# Designing a minibinder against glutaredoxin 2

The target is bacterial glutaredoxin 2.

Target sequence: MKILYFKNDTCSVCKAIFPKIGNIAKQYDVNLEVIDVVKNPEVAGQKLIFTVPTIVFLEKGIELKRFSRNFSILEVQDFIERYNKIMSK

Starting binder sequence: NEEEEEEEEEEMIQILIKGVAALVAEFLKKNGESDKVQKFFAKIEKSDDPEKEMLKLLKKILKKAKSKKAKKFYKKILKAYKEILKEIKNN

Here is the predicted structure of the unmutated complex.
């Protein structure tokens, strides 16, 4: 599983969420890629990123989930735990 | 309990199908085949068994692919779909 975390430098919510998503990625041994949408407009456009922060989950290049707008870090953690439970049986 | 596990598995399969469809659609758009995107989604949406329909469609699109780039892409996606689906259902 790989996590894409989309942010920009002026996003205070992004700053608040970043350490939390970083801790989740470490805890669950998930690859985290941080993408600045201002510096990488082509990547953001390709993934149809319209707001920040946005979290996208990939498995083997396939998007399985995204979180944008009104989400909590608990919802992100719950998805990872549910996914890992299914894949590790 | 077993009922919750079966619901979670089915939910994950539906998520996988949506993710594969989106990835195929993105590739079609980038390679000048945007006109095929709606038809691809419609076939999945109308199917009584989207899991089997996706497998059928991926095999068909791979067989019809003419460029090395498209063949490599669809072969990779077909392999990924089968592997993830197997892990969801068997493990």
């Amino acid at each position: 599983m790989k996590i894409l975390y989309f942010k920009n430098d002026t996003c205070s919510v992004c700053k608040a969420i970043f350490p939390k998503i970083g801790n989740i990625a470490k805890q669950y041994d998930v690859n985290l890629e941080v993408i600045d949408v201002v510096k990488n407009p082509e990547v953001a456009g390709q993934k149809l990123i319209f707001t920040v922060p946005t979290i996208v989950f990939l498995e083997k290049g396939i998007e399985l989930k995204r979180f944008s707008r009104n989400f909590s870090i608990l919802e992100v953690q719950d998805f990872i735990e549910r996914y890992n439970k299914i894949m590790s049986k | 309990n077993e009922e919750e596990e079966e619901e979670e598995e089915e939910e994950m399969i539906q998520i996988l199908i949506k993710g594969v469809a989106a990835l195929v659609a993105e590739f079609l758009k980038k390679n000048g085949e945007s006109d095929k995107v709606q038809k691809f989604f419609a076939k999945i949406e109308k199917s009584d068994d989207p899991e089997k329909e996706m497998l059928k469609l991926l095999k068909k699109i791979l067989k019809k692919a003419k460029s090395k780039k498209a063949k490599k892409f669809y072969k990779k996606i077909l392999k990924a779909y089968k592997e993830i689906l197997k892990e969801i259902k068997n493990n």

All structures and effects on binding described here are computed predictions, not laboratory measurements.

Round 1. The starting binder is the first reference, the design to beat, and it receives the swaps K30→N and I84→Y. K30, on helix 1, grazes target Q46, while I84, on helix 4, rests against target E59 and K60. With both swaps in place, predicted binding falls sharply. The model can no longer place the binder with confidence. Tyrosine may be too bulky for isoleucine's space, though either swap could be responsible.

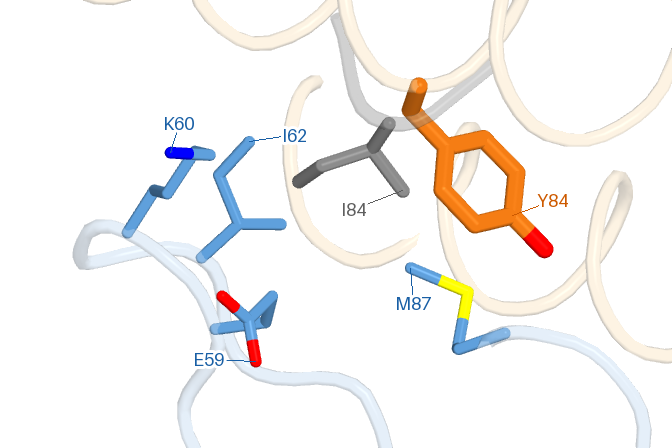
I84→Y overlaid on the reference pose, with the old side chain gray, the new one orange, and target E59, K60, I62 and M87 blue. Only one of the repeated predictions is pictured each time, with dashes for its possible hydrogen bonds; the discussion ignores those that don't recur across predictions.

Round 2. E9→W and E83→D each replace a glutamate that forms a salt bridge, with target K89 and K60 respectively. Following these swaps, the binder is expected to hold the target less tightly than the reference. W9 only brushes target I86, and D83 still lies against K60 but loses the charge pairing, probably because aspartate is one carbon shorter. Gains elsewhere, including a bridge from binder E8 to target K85, do not compensate.

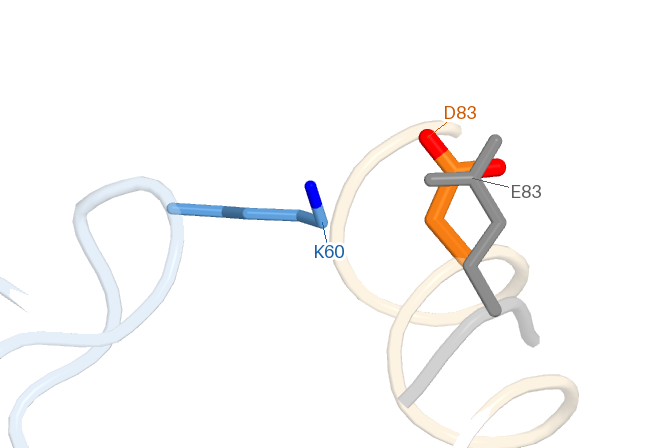
E83→D beside target K60.

Round 3. The swaps are G19→R, where glycine lightly touches target I62 and E63, and N91→Y, where the binder's last residue leans on target K89. In the prediction, this pair seems to hurt binding badly. No reliable bound arrangement emerges. Glycine may let helix 1 approach the target strand too closely for arginine to fit, but the tyrosine's share is unknown.

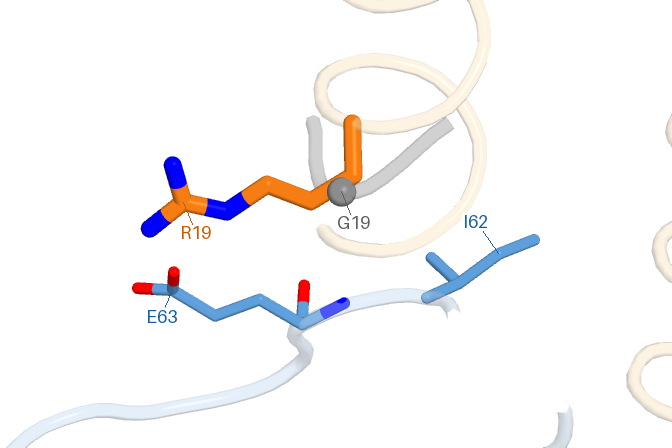
G19→R near target I62 and E63.

Round 4. I15→M alters a contact with target L64, and I84→G removes the side chain lying against target E59 and K60. The pair likely disfavors complex formation, by a wide computed margin. The binder's position becomes uncertain. Glycine gives up nonpolar surface and tends to loosen helices, which makes it a reasonable suspect, although the flexible methionine may contribute.

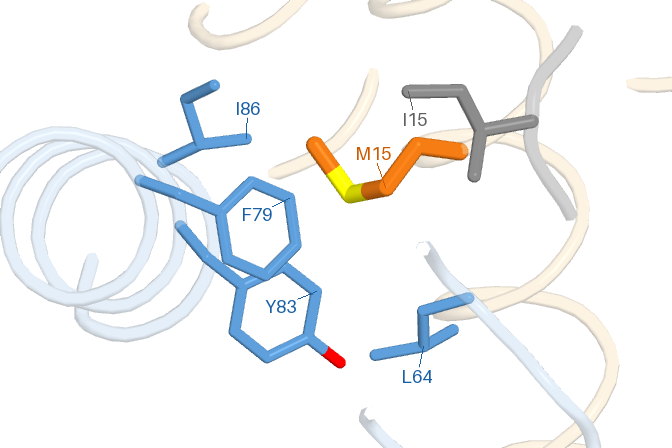
I15→M among target L64, F79, Y83 and I86.

Round 5. I15→V and V20→F change helix 1 residues that sit against target L64 and I62, respectively. According to the structural model, they greatly decrease binding to the target. There is no dependable complex to inspect, but a phenylalanine ring could well crowd a spot that suits the compact valine.

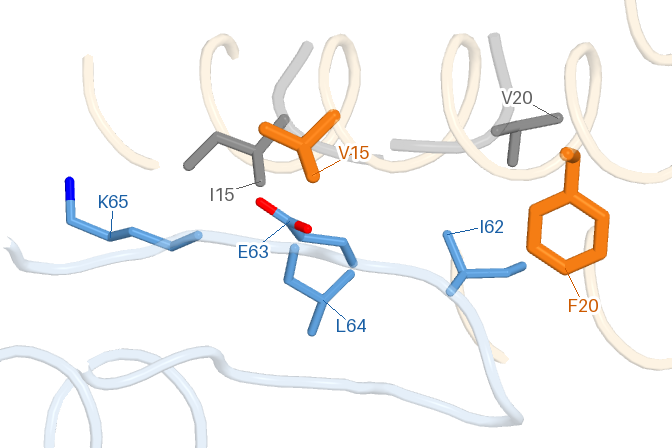
I15→V and V20→F along target I62, E63, L64 and K65.

Round 6. I15→V is now paired with E9→K. In the reference, I15 contacts target L64 and E9 bridges to target K89. With these swaps in place, predicted binding stays about level, and the reference is kept. V15 still reaches L64, K9 skims target I86, and binder E5 gains a bridge to target K85. Valine's acceptability here points to V20→F as the likelier problem in round 5.

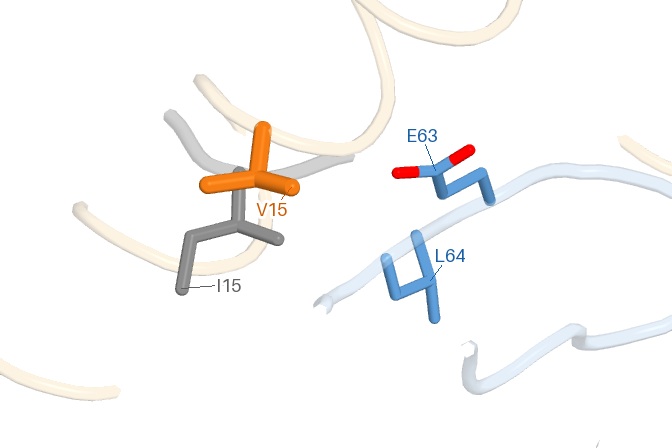
I15→V next to target E63 and L64.

Round 7. E11→D and E83→P replace the salt-bridge partners of target R82 and K60. Following these swaps, the binder is predicted to bind far less tightly than the reference. The model finds no convincing way to seat it. Proline lacks the backbone hydrogen that a helix uses for bonding and may distort helix 4, while aspartate may fall short of R82.

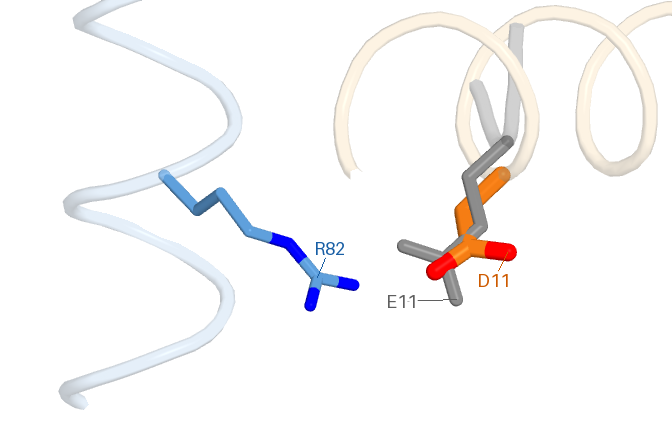
E11→D overlaid on the reference pose, beside target R82.

Round 8. E11→F and E87→Y put aromatic rings where glutamates pair with target R82 and rest on target M87. These swaps seem to hurt modelled binding severely. The resulting complex is too uncertain to read. A lost charge pair and added bulk are both plausible causes.

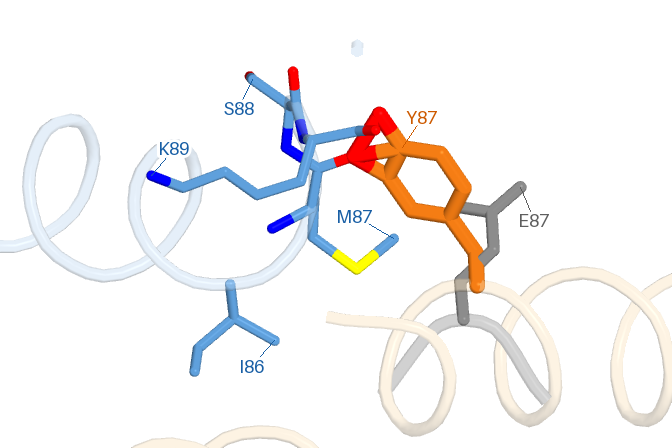
E87→Y near target I86, M87, S88 and K89.

Round 9. E8→D shortens a residue in glancing contact with target R82, K85 and I86, while I84→Y again changes the one against target E59 and K60. Computation suggests that the pair strongly disfavors complex formation. The binder has no trustworthy placement. Both variants carrying Y84 fare this way, which strengthens the case against the ring without isolating it.

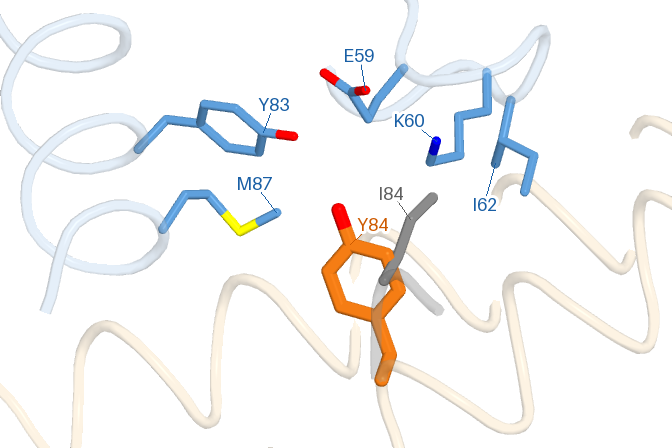
I84→Y overlaid on the reference pose, with target E59, K60, I62, Y83 and M87.

Round 10. E8→K reverses the charge beside target R82, K85 and I86, and E87→A trims the side chain touching target M87. According to the structural model, the pair decreases binding. The bound geometry is unresolved. Lysine may be repelled by the positive R82 and K85, and alanine offers M87 little surface.

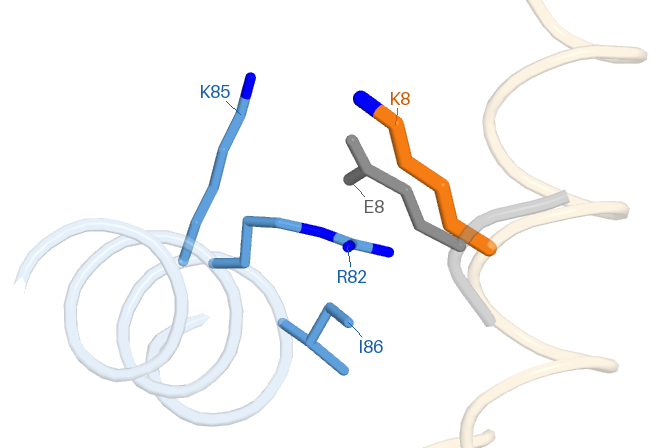
E8→K facing target R82, K85 and I86.

Round 11. E11→L and E83→A substitute nonpolar residues for the glutamates bridging to target R82 and K60. With both in place, predicted binding falls. L11 makes no lasting contact, and A83 touches K60 but has no charge to offer it. At least one of these bridges probably matters.

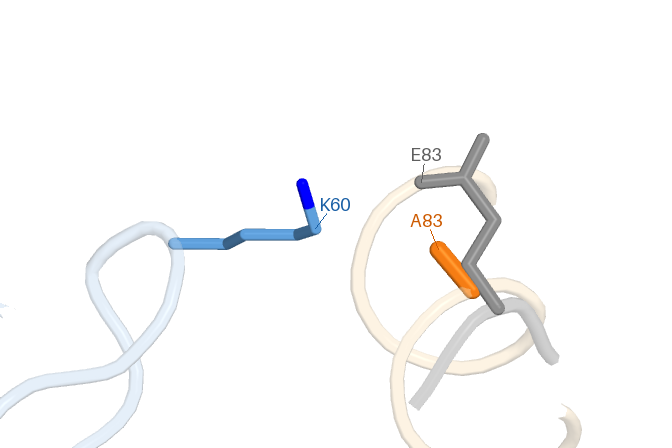
E83→A beside target K60.

Round 12. A22→K and K29→R change helix 1 positions that have no consistent contact with the target. Following these swaps, the binder is expected to bind more tightly, and it becomes the new reference. K22 forms a salt bridge with target E63, R29 brushes target Q46 and L48, and binder E26 now pairs with target K47. Lysine reaching an acidic partner is an appealing explanation, but the swaps are not tested separately.

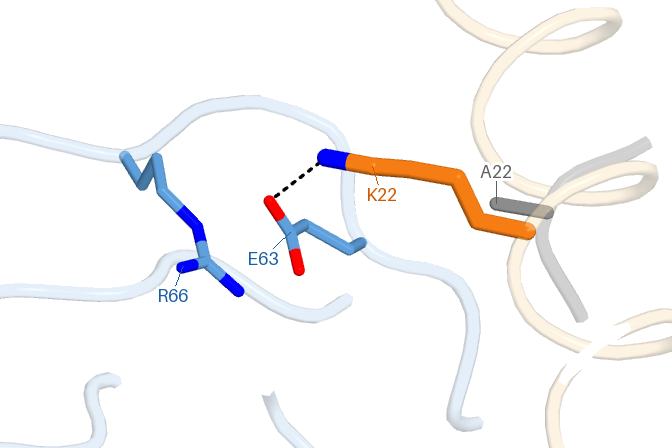
A22→K with target E63 and R66.

Round 13. R29→F replaces the arginine grazing target Q46 and L48, and I88→Y enlarges a helix 4 residue resting on target I86. The pair seems to hurt predicted binding and is dropped. Y88 spreads across target Y83, I86 and M87, but F29 finds no stable partner. Binder E26 loses target K47, and binder M12 shifts from target I86 to F79 and R82. The tyrosine's broader contact may be outweighed by these disturbances.

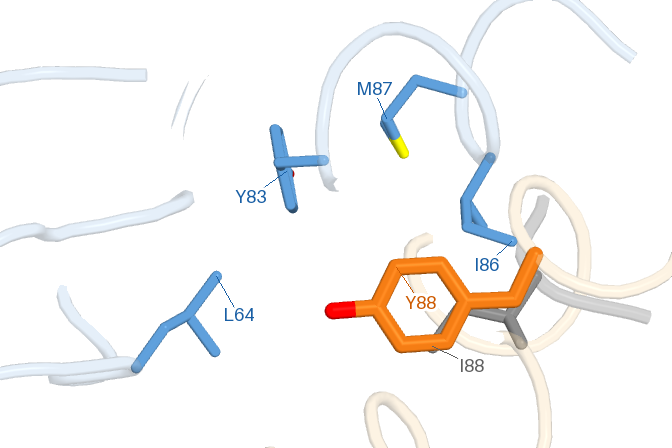
I88→Y among target L64, Y83, I86 and M87.

Round 14. I15→L reshapes the side chain on target L64, and E26→N neutralizes the partner of target K47. By the model's estimate, the pair likely favors complex formation, and both swaps join K22 and R29 in the reference. L15 now lies against target F79, which binder M12 also reaches. N26 merely skims target Q46, and binder E87 sits near the like-charged target E59. Leucine branches farther from the backbone than isoleucine and may fit the F79 ring better, though N26 could also contribute.

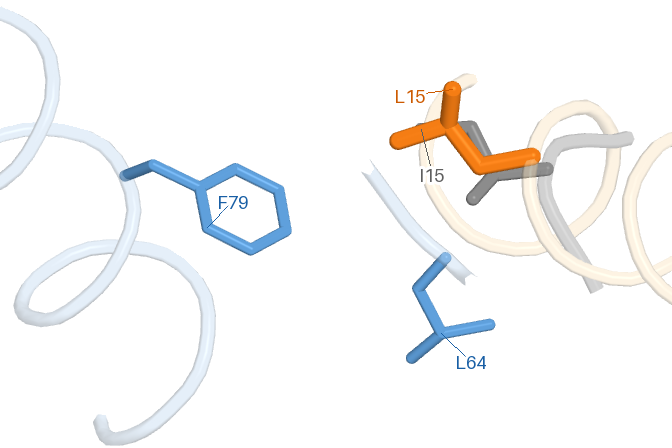
I15→L with target L64 and F79.

Round 15. E8→R changes a residue now resting on target I86, and I84→L changes the branching against target E59 and K60. According to the structural model, these swaps decrease binding. L84 keeps the same partners, whereas R8 brings a positive charge close to target K85. Repulsion would fit the result with lysine in round 10, but a subtler cost from leucine remains possible.

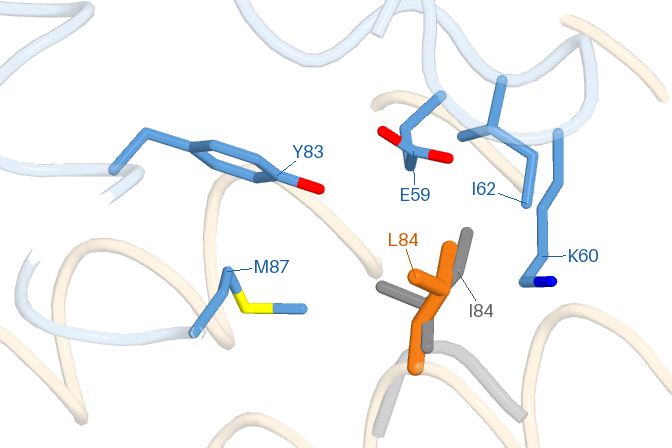
I84→L among target E59, K60, I62, Y83 and M87.

Round 16. E9→K replaces the salt-bridge partner of target K89, and E87→M replaces the glutamate lying on target M87 near target E59. With these swaps in place, computed binding stays roughly level, so neither is kept. K9 settles against target I86, and the binder's new methionine retains the contact with target M87 without the repulsion from E59. Gains and losses may cancel, or each may be small.

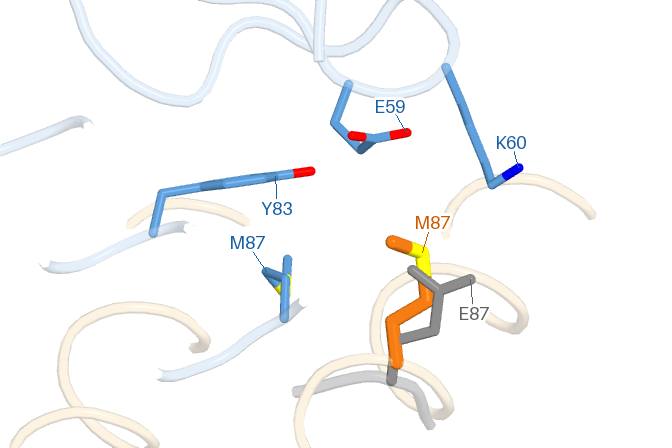
Binder E87→M with target E59, K60, Y83 and M87.

Round 17. E9→K, again at the bridge to target K89, comes with D35→H, at a helix 2 position with no regular target contact. Following these swaps, the binder is predicted to bind about as tightly as the reference, which stays. K9 grazes target I86, and H35 remains uninvolved. Every pairing of E9→K has come out about level, so this bridge looks dispensable.

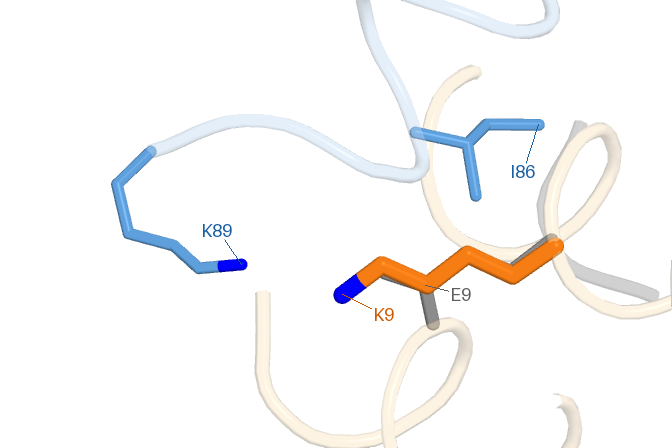
E9→K near target I86 and K89.

Round 18. E5→K reverses a charge that lightly touches target K85, and L15→V shortens the residue against target F79. The pair seems to hurt modelled binding greatly. K5 brushes target K89, and V15 contacts target L64 instead of F79. Valine may be too short to reach the ring, a shortfall that would cost little in round 6, where the reference's I15 also rests on L64. The charge reversal may add to the loss.

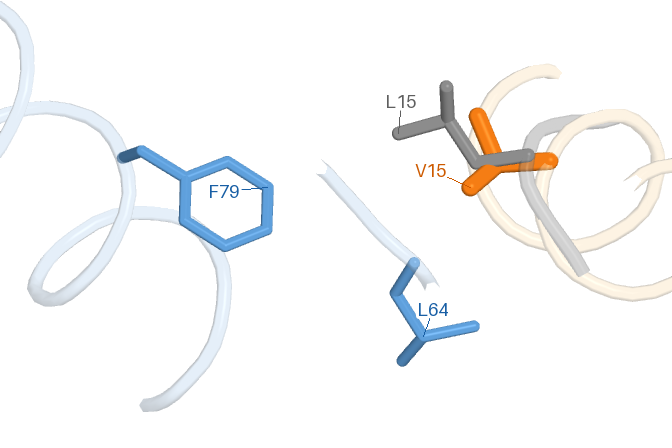
L15→V with target L64 and F79.

The best design overall is the reference from round 14, carrying I15→L, A22→K, E26→N and K29→R. It is predicted to bind far better than the starting binder, and its interface is modelled with confidence.

Final binder sequence: NEEEEEEEEEEMIQLLIKGVAKLVANFLRKNGESDKVQKFFAKIEKSDDPEKEMLKLLKKILKKAKSKKAKKFYKKILKAYKEILKEIKNN

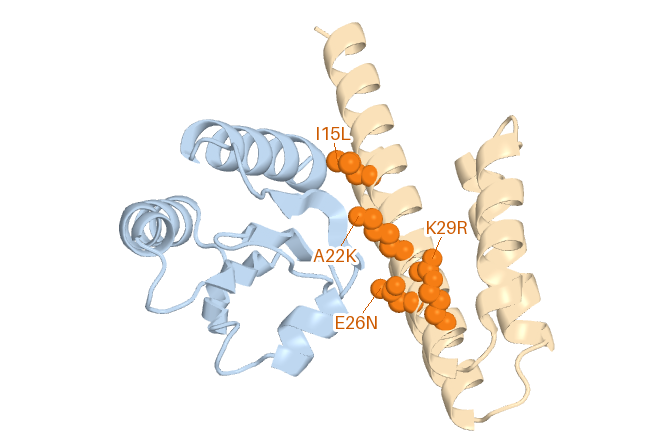
The final complex, with the target pale blue, the binder pale orange, and side chains that differ from the start as orange spheres.

For this target, the predictions favor a nonpolar stripe along the binder's helix 1. M12 covers target F79, Y83 and I86, L15 meets target F79, and L16, V20 and L23 gather around target I62, with L16 also reaching target L64. Helix 4 adds medium-sized aliphatic side chains, I84 against target E59 and K60 and I88 against target I86. Around this core, the predictions favor long side chains of complementary charge: E11 for target R82, K22 for target E63 and E83 for target K60. Binder position 9 appears to tolerate lysine, and position 87 methionine.

Because the swaps come in pairs, cautions about single positions are inferences. On the binder, the predictions argue against bulky residues at 19 and 20, tyrosine or glycine at 84, and proline within helix 4. They also discourage shortening L15, shortening or neutralizing E11 and E83, and placing a positive charge at position 8, next to the target's R82 and K85.